Mutations at the interface between an antibody Fv and PrtN

A helical leucine, with small alanine and threonine side chains around it, marks the site studied here on the pyocin activator protein PrtN from Pseudomonadota. The binder is an antibody Fv with a heavy chain (HC) and a light chain (LC). All structures and binding effects described here are computed predictions, not measurements.

Target sequence: MPRPARPASPAPDTPPSTTVTALLAQHGAAVVPLEAVRESLFAHLSRDVFKRRLLAGDFPLPVLRADDSQKAALGVHIDDLAAFIDARRAEAQKELAQIMR

Starting design: VH: EVQLQESGAELVRPGTSVKMSCKAAGYTFTDYLMGWVKQRPGHGLEWIGDIFPGYNIKNYNEKFKGKATLTADTSSSTAYMQLSSLTSEDSALYYCARLPYHAEDKSAYWGQGTLVTVSA VL: DIVMTQSPASLSASVGETVTITCRASENVLDFLTWYQQKQGKSPQLLVYNADNLAEGVPSRFSGSGSGTQFSLKINSLQPEDFGSYYCQHSYRFPTTFGTGTKLEIK

The two are predicted to dock like this:
Amino acid sequence: MPRPARPASPAPDTPPSTTVTALLAQHGAAVVPLEAVRESLFAHLSRDVFKRRLLAGDFPLPVLRADDSQKAALGVHIDDLAAFIDARRAEAQKELAQIMR
Amino acid sequence: EVQLQESGAELVRPGTSVKMSCKAAGYTFTDYLMGWVKQRPGHGLEWIGDIFPGYNIKNYNEKFKGKATLTADTSSSTAYMQLSSLTSEDSALYYCARLPYHAEDKSAYWGQGTLVTVSA
Amino acid sequence: DIVMTQSPASLSASVGETVTITCRASENVLDFLTWYQQKQGKSPQLLVYNADNLAEGVPSRFSGSGSGTQFSLKINSLQPEDFGSYYCQHSYRFPTTFGTGTKLEIK
């Protein structure tokens, strides 16, 4: 019998997703400003439209403030942005598999 | 076991360049950022920059732009740093390091350091 | 750049004492704060990640706390192997700067 798989462990050797690492390398920050998110993934939307729809929950992207101030800059944590991108990738892969049947 | 093995000490003259290496073992080299850190007595630790070998993306501390050049060879799992136009201010111990940047990064790994001595 | 200031710069203490080292960030870094220990002649080693999580193998006498702009590293009941230098580092954005350092010496 092969060695049993260890339960999922948050052990130090669990690699981050390549998407998370790439986003960190590209943006240079753990929290990506809303305009950078818009330019990268939502360039078809204006700044005001994107912000309004994002804050209304139209996209599965939690919005963060740098502090509790209402004037604090808004952003998206790279973990959440990566999850969004990976979800879109998974859906695209599924669609491709259906086409190639 | 993760290991970062740096190249040996360098004794060099002002105005020249030096290139040091950091060989990674025990993990997938292209999945993580590789950082470089300078340490001088009395000056603590300074972050020089990072390279993401998987996409060849580089980020530099503005202080070290023009001084440091980061490269990587994915076939040998080796990161490199070149320092140009050396002065006595570049005499330091230089580490490569895989540092914890994300909520899921629970580990840090450091090379043993490359000592660079710039002497006339 | 986010400036990380540690206090005190140096500290003398006896085995068995409890000490606290602080790290202040010039901007809110949330909980993206790491503590390292560097023993004389050795590479730094991870102590605490995400402000308050002990790295694997680190004794429970170490603890990290704080968020935002103020962080602390506490060492209960100092042991001989705890003497050395301590550094904080933020990872909120590049450049990911280190604290100014704290040297912990035997009294």
């Amino acid at each position: 019998m092969p060695r049993p798989a260890r339960p999922a462990s948050p052990a130090p050797d669990t690699p981050p997703s390549t998407t998370v690492t790439a986003l960190l390398a590209q943006h240079g920050a753990a929290v990506v400003p809303l305009e950078a998110v818009r330019e990268s993934l939502f360039a078809h939307l204006s700044r005001d439209v994107f912000k309004r729809r994002l804050l209304a929950g139209d996209f599965p992207l939690p919005v963060l403030r740098a502090d509790d101030s209402q004037k604090a800059a808004l952003g998206v944590h790279i973990d959440d942005l990566a999850a969004f991108i990976d979800a879109r990738r998974a859906e695209a892969q599924k669609e491709l598999a259906q086409i190639m049947r | 076991e993760v290991q970062l093995q740096e190249s040996g000490a360098e004794l060099v003259r002002p105005g020249t360049s030096v290139k040091m290496s950091c060989k990674a073992a025990g993990y997938t080299f292209t999945d993580y950022l590789m950082g470089w850190v300078k340490q001088r007595p009395g000056h603590g630790l300074e972050w020089i920059g990072d390279i993401f070998p998987g996409y060849n993306i580089k980020n530099y501390n503005e202080k070290f732009k023009g001084k440091a050049t980061l490269t990587a060879d994915t076939s040998s799992s080796t990161a490199y740093m070149q320092l140009s136009s050396l002065t006595s201010e570049d005499s330091a111990l230089y580490y490569c390091a895989r540092l914890p940047y994300h909520a899921e990064d629970k580990s840090a790994y450091w090379g043993q350091g490359t000592l660079v001595t710039v002497s006339a | 750049d986010i400036v990380m200031t540690q206090s005190p710069a140096s500290l003398s203490a006896s085995v068995g004492e409890t000490v606290t080292i602080t790290c202040r960030a010039s901007e809110n870094v949330l909980d993206f704060l790491t503590w390292y220990q560097q023993k004389q002649g050795k590479s730094p080693q991870l102590l605490v990640y995400n402000a308050d999580n002990l790295a694997e193998g680190v004794p429970s006498r170490f603890s990290g706390s704080g968020s935002g702009t103020q962080f602390s590293l506490k060492i209960n009941s100092l042991q001989p192997e705890d003497f050395g230098s301590y550094y904080c580092q933020h990872s909120y954005r590049f450049p990911t700067t280190f604290g100014t350092g704290t040297k912990l010496e035997i009294k």

Numbering is sequential along each chain, and binder residues are labelled HC or LC. At the start, HC Leu33 and HC Tyr101 both contact the helical leucine, target Leu24, while HC Phe52 covers Thr21, Ala22 and Ala25 on the same helix. CDR-L3 follows the adjoining target loop, Gly28 to Val31, through backbone hydrogen bonds. Each round mutates the best design so far, called the parent.

In round 1, carrying HC Leu33→Glu, HC Tyr101→Thr and LC Tyr92→Glu, the binder forms a far weaker predicted interaction than the parent. Both HC residues originally cover target Leu24, and LC Tyr92 rests on target Val31. The variant has no reliable pose, but placing carboxylates beside these nonpolar side chains is plausibly costly.

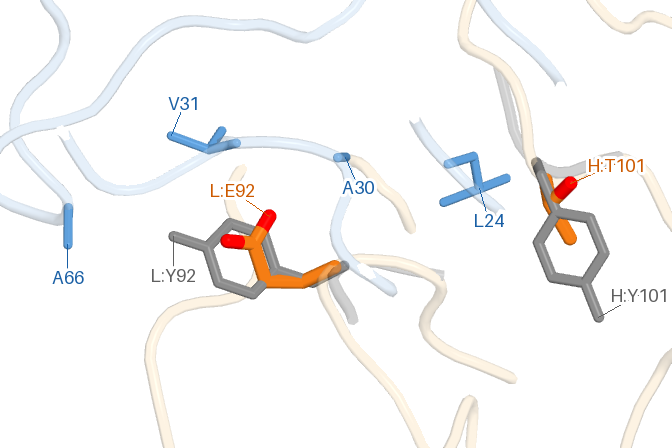
LC Tyr92→Glu and HC Tyr101→Thr are overlaid on the parent pose near target Leu24, Ala30 and Val31, with old side chains gray, new ones orange and target residues blue. Only one of the repeated predictions is pictured each time, with dashes for its possible hydrogen bonds; only those that persist from model to model count as bonds in the text.

In round 2, HC Phe52→Leu, HC His102→Tyr and HC Ser107→Asn make predicted binding much weaker. The mutations remove the ring lying on the target helix and enlarge the residue facing target Pro16 and Val20, whereas HC Ser107 has no stable contact to lose. The new pose is uncertain, leaving the cause open.

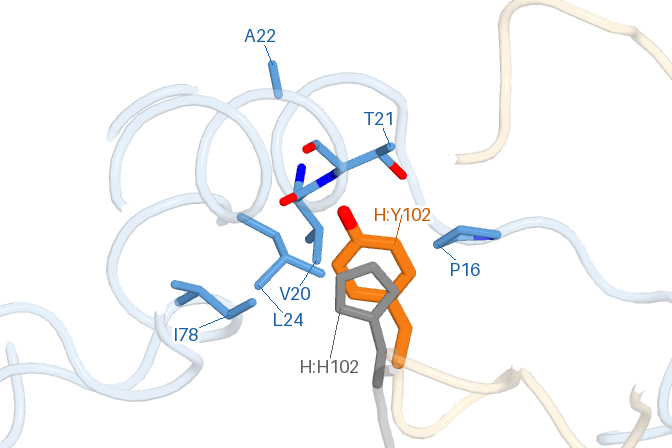
HC His102→Tyr is overlaid on the parent pose near target Pro16, Val20 and Leu24.

In round 3, HC Asp31→Gln, HC Tyr55→Trp and HC Arg98→Ile yield a binder expected to grip less firmly than the parent. HC Asp31 originally touches target Thr18 and hydrogen-bonds through its backbone to Thr21, while HC Tyr55 meets target Ala22. Larger replacements may fit poorly, although no dependable pose confirms this.

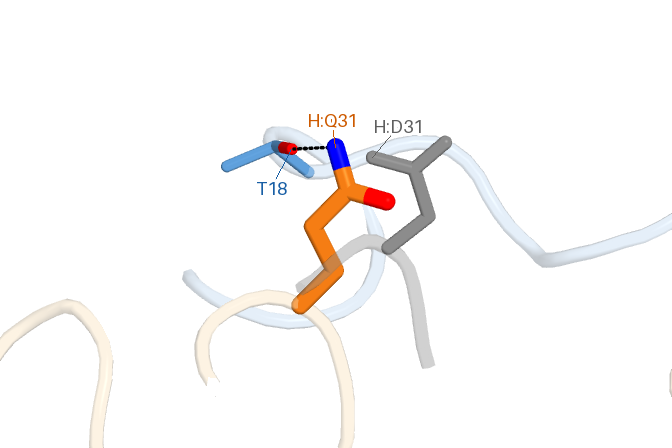
HC Asp31→Gln is shown with target Thr18.

In round 4, the modelled variant with HC Phe52→Leu, HC Arg98→Tyr, HC Lys106→Arg and LC Asn28→Ser binds less favorably than the parent. It replaces both the ring on the target helix and the amide that bonds to the backbone of target Ala66. Either change could matter, but the new contacts are unresolved.

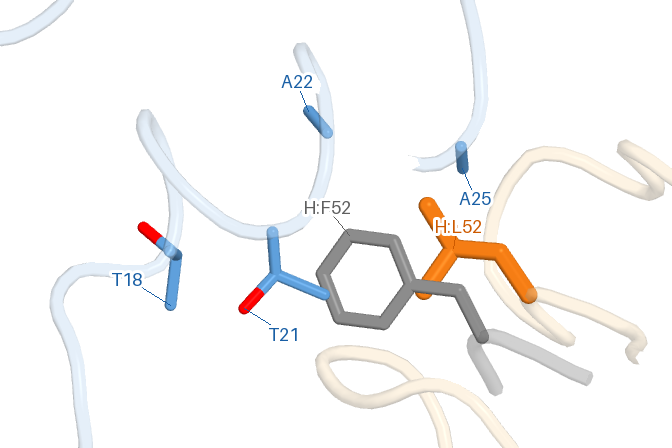
HC Phe52→Leu is shown with target Thr18, Thr21, Ala22 and Ala25.

Round 5 evaluates HC Tyr32→Arg, HC Leu33→Phe, LC Asn28→Gly and LC Tyr92→Phe, which together hurt predicted binding severely. In the parent, HC Tyr32 lies against target Pro15 and Pro16, a common pairing of aromatic and proline rings. Losing it or crowding target Leu24 may contribute, though the variant cannot be placed confidently.

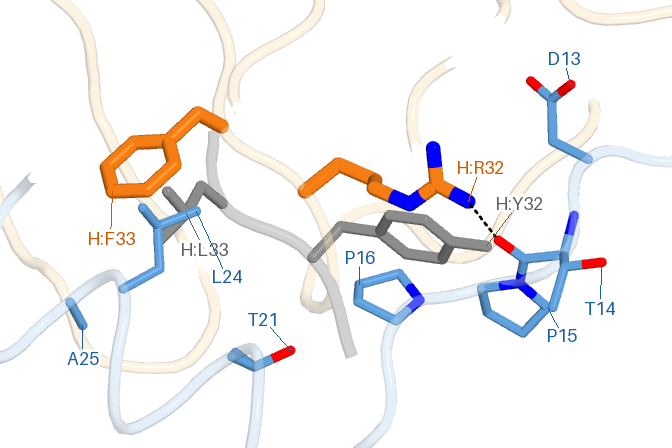
HC Tyr32→Arg and HC Leu33→Phe are shown with target Pro15, Pro16, Thr21 and Leu24.

In round 6, with HC Tyr55→Lys, HC Tyr101→Phe and HC His102→Thr, the computed interaction is stronger, and this variant becomes the parent. HC Phe101 stays on target Leu24, HC Thr102 keeps Val20 but not Pro16, and HC Lys55 gives up Ala22. The contacts alone do not explain the gain. One possibility is that a ring without a hydroxyl better suits the nonpolar surface.

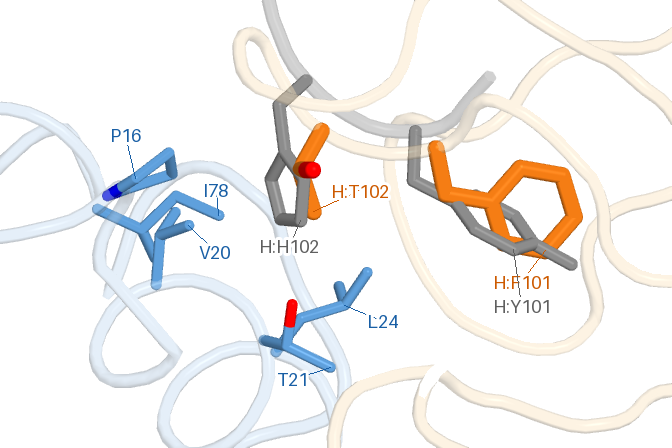
HC His102→Thr and HC Tyr101→Phe are shown with target Pro16, Val20 and Leu24.

In round 7, HC Phe52→Tyr, HC Pro100→Ile, HC Glu104→Asp and LC Phe32→Glu give a far looser predicted grip. No clear pose emerges. The parent's LC Phe32 lies against target Ala30 and His77, where glutamate would offer less nonpolar surface and be harder to remove from water.

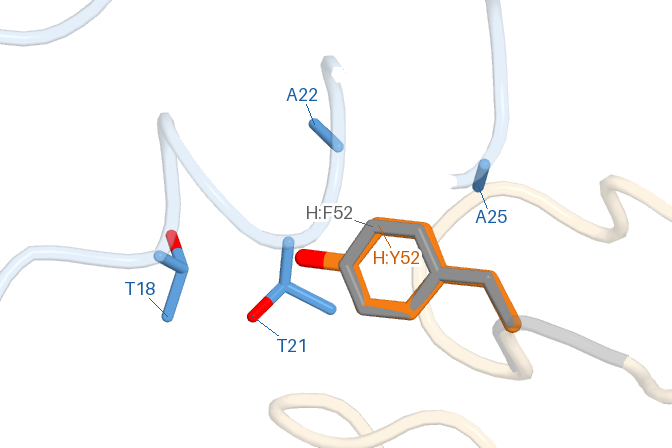
HC Phe52→Tyr is overlaid on the parent pose near target Thr21, Ala22 and Ala25.

In round 8, the variant with HC Asp31→Asn and HC Ala103→Arg binds more favorably in the modelled complex and is carried forward. HC Asn31 retains the contact with target Thr18. Where alanine only grazes target Asp79, the long, positively charged HC Arg103 forms a salt bridge with it. This is the likelier source of the gain, although neither mutation is tested alone.

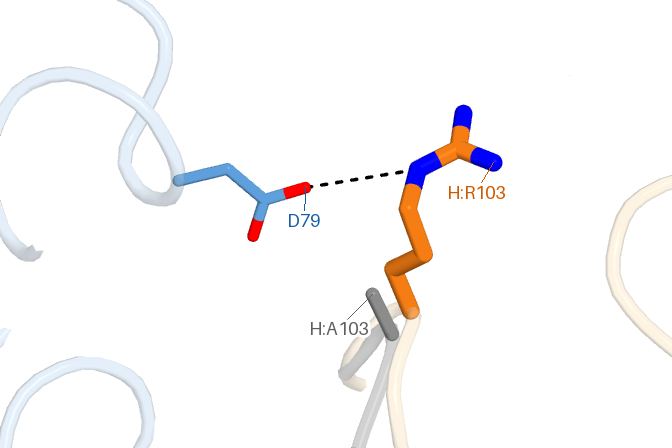
HC Ala103→Arg is shown with target Asp79.

Round 9 tests LC Phe32→Asn and LC Arg93→Leu, which greatly impair predicted binding. The parent's phenylalanine covers target Ala30 and His77, and its arginine lies along target Ala29. A small polar amide is probably a poor substitute for the ring, but the pose is too uncertain to show what either replacement does.

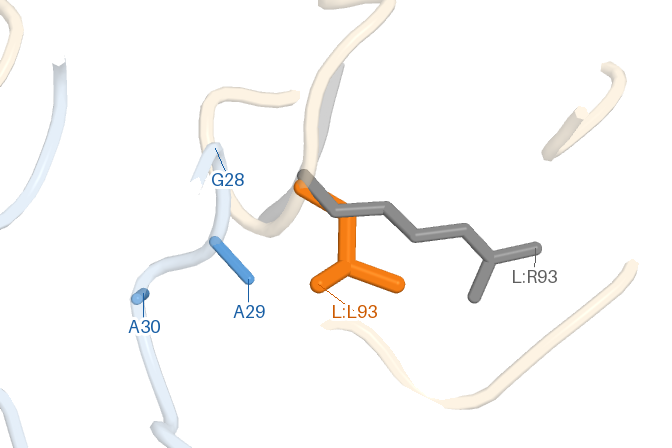
LC Arg93→Leu is overlaid on the parent pose near target Gly28, Ala29 and Ala30.

In round 10, carrying HC Phe101→Tyr and LC Arg93→Met, the binder forms a weaker predicted interaction than the parent. The two positions keep their target partners, Leu24 and Ala29 respectively. Elsewhere, LC Tyr92 gains packing against target Ala30, and LC Asn28 loses its hydrogen bond to target Ala66. That loss, the restored hydroxyl or the missing charge could each contribute.

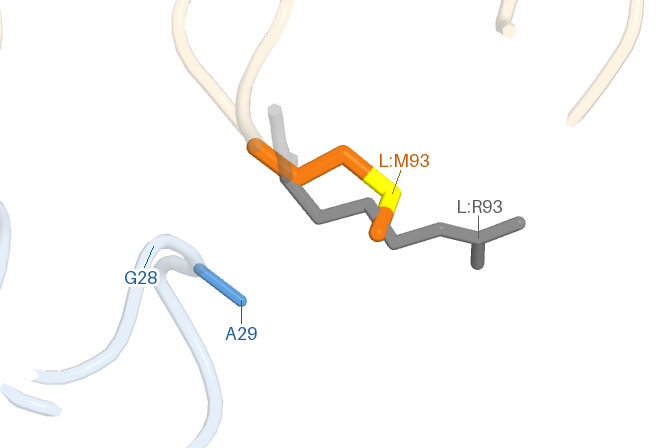
LC Arg93→Met is shown with target Gly28 and Ala29.

In round 11, HC Asn31→Asp, HC Leu99→Gly, HC Phe101→Glu and LC Phe94→Tyr make computed binding far weaker. Both phenylalanines contact target Leu24 in the parent, and LC Phe94 also pairs with the backbone of target Gly28. Added polarity around the leucine is a plausible cause, although the variant lacks a trustworthy pose.

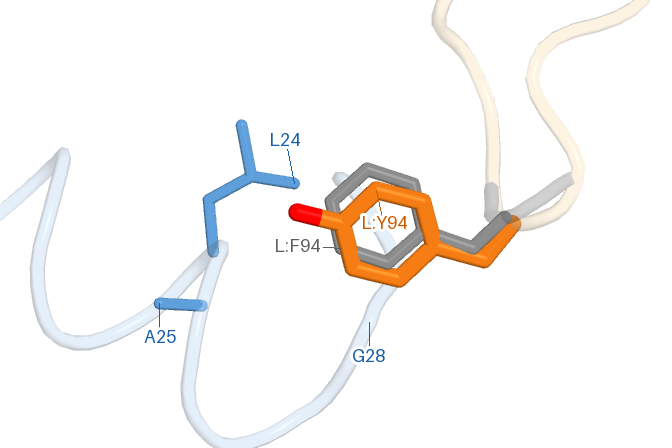
LC Phe94→Tyr is overlaid on the parent pose near target Leu24, Ala25 and Gly28.

In round 12, HC Arg103→His and LC Tyr92→Trp yield a binder predicted to hold the target less firmly. Tryptophan keeps the tyrosine's contacts and adds packing against target Ala30, while histidine reduces the salt bridge with target Asp79 to a hydrogen bond. This suggests that the charge pair is worth more than the added surface.

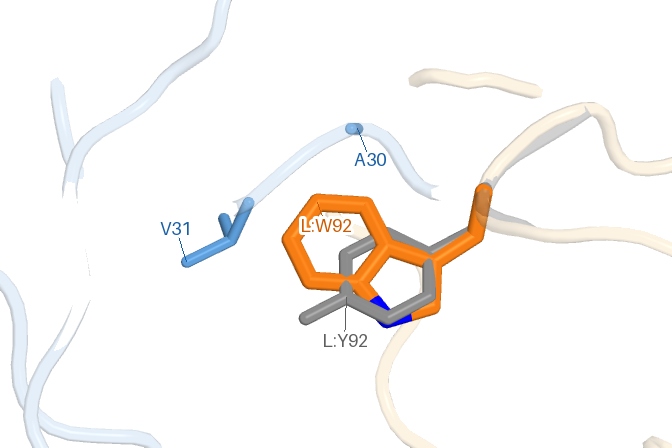
LC Tyr92→Trp is shown near target Ala30 and Val31, with the parent overlaid on the variant's pose.

In round 13, the modelled variant with HC Glu104→Ile and LC Arg93→Leu binds far less favorably and has no well-defined pose. HC Glu104 only brushes target Ser17, so its contacts explain little. All three variants replacing LC Arg93 fare worse, which points to a role for this residue beside target Ala29 without isolating it.

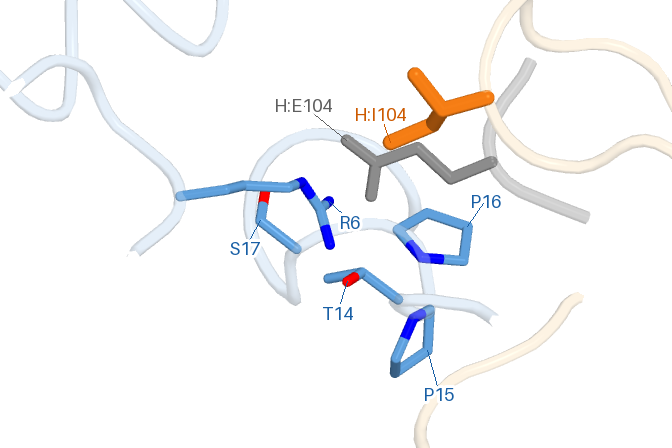
HC Glu104→Ile is shown with target Arg6, Pro16 and Ser17.

Round 14 evaluates LC Leu30→Ala, LC Phe32→Ile, LC Ser91→Leu and LC Tyr92→Phe, which help predicted binding and give a new parent. The pose shifts. LC Leu91 takes over the backbone hydrogen bond with target Ala30, while LC Phe92 pairs with the backbone of Val31 and lies against Val31 and Leu74. LC Ile32 keeps target Ala30 but not His77, and LC Ala30 makes no lasting contact.

The heavy-chain contacts change too: HC Asn31 trades target Thr18 for Pro16, HC Leu33 trades Thr21 for Gly28, and HC Phe52 trades Ala22 for Leu24. Extended backbone pairing may underlie the gain, but the credit belongs to the set, since LC Tyr92→Phe also appears in the unfavorable round 5.

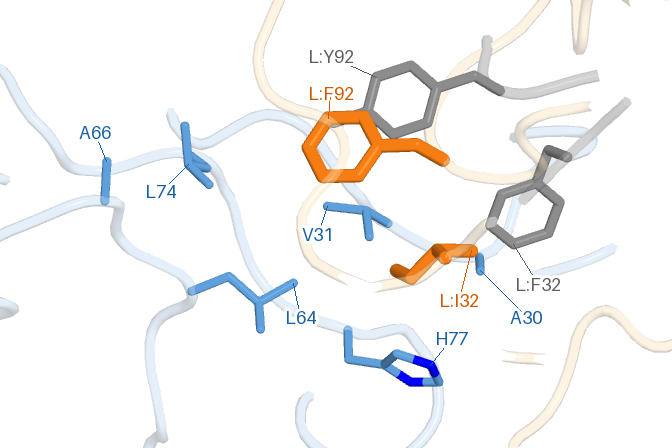
LC Tyr92→Phe and LC Phe32→Ile are shown with target Ala30, Val31, Leu74 and His77.

In round 15, with LC Leu91→Phe and LC Phe92→Met, the predicted interaction is far weaker than the parent's. LC Phe91 keeps the backbone bond to target Ala30. LC Met92 still touches target Val31 and Leu74 but loses the backbone bond to Val31, and HC Leu33 leaves target Gly28. Side-chain shape appears to govern how well the two backbones align.

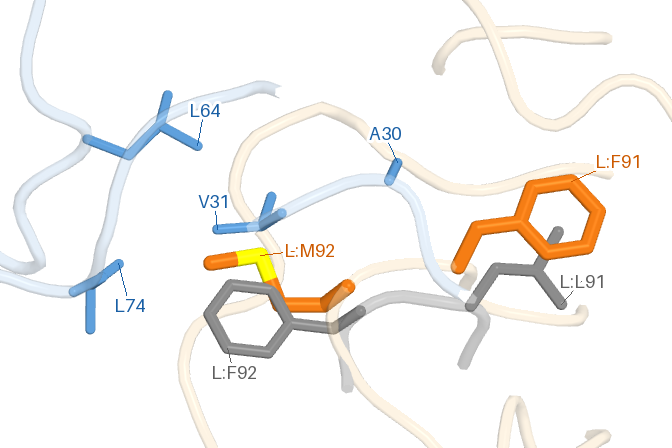
LC Phe92→Met and LC Leu91→Phe are shown with target Ala30, Val31, Leu64 and Leu74.

In round 16, HC Phe101→Leu, LC Asn28→Ile and LC Phe94→Pro make predicted binding much weaker. In the parent, HC Phe101 spans target Leu24 and Ala29, LC Asn28 touches Leu74, and LC Phe94 covers Gly28. Removing both rings may leave gaps, and proline may distort CDR-L3, but the new geometry is uncertain.

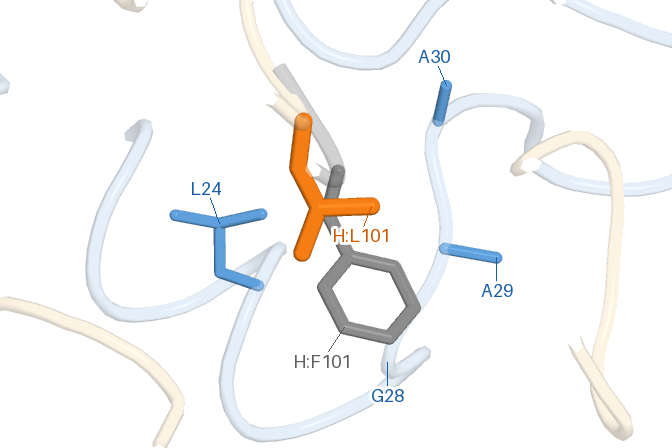
HC Phe101→Leu is shown with target Leu24, Gly28, Ala29 and Ala30.

The best design combines the mutations of rounds 6, 8 and 14. It has a confidently modelled interface and is predicted to bind far better than the starting Fv.

Final design: VH: EVQLQESGAELVRPGTSVKMSCKAAGYTFTNYLMGWVKQRPGHGLEWIGDIFPGKNIKNYNEKFKGKATLTADTSSSTAYMQLSSLTSEDSALYYCARLPFTREDKSAYWGQGTLVTVSA VL: DIVMTQSPASLSASVGETVTITCRASENVADILTWYQQKQGKSPQLLVYNADNLAEGVPSRFSGSGSGTQFSLKINSLQPEDFGSYYCQHLFRFPTTFGTGTKLEIK

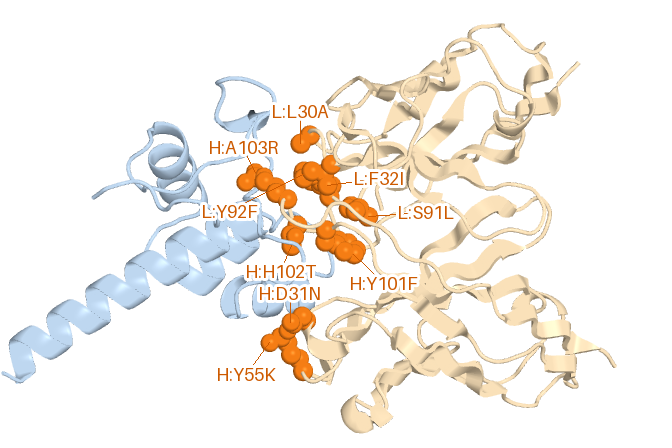
The whole final complex is shown with the target pale blue, the binder pale orange and the side chains that differ from the start as orange spheres.

Because the mutations come in groups, preferences at single positions remain inferences. The predictions favor a nonpolar cover over target Leu24 and its neighbors, supplied by HC Leu33, HC Phe52, HC Phe101 and LC Phe94. Along the target loop, they favor hydrophobic residues that allow backbone pairing with Ala30 and Val31, here LC Leu91 and LC Phe92, supported by a nonpolar side chain at LC 32. They also favor a long, positive side chain at HC 103. In the final pose, this arginine lies against target His77, bonds through its backbone to Asp79 and forms its salt bridge with Asp80. The predictions disfavor variants that put glutamate on the nonpolar patches, remove the ring at HC 52 or HC 101, replace LC Arg93, or loosen the backbone pairing with the target loop.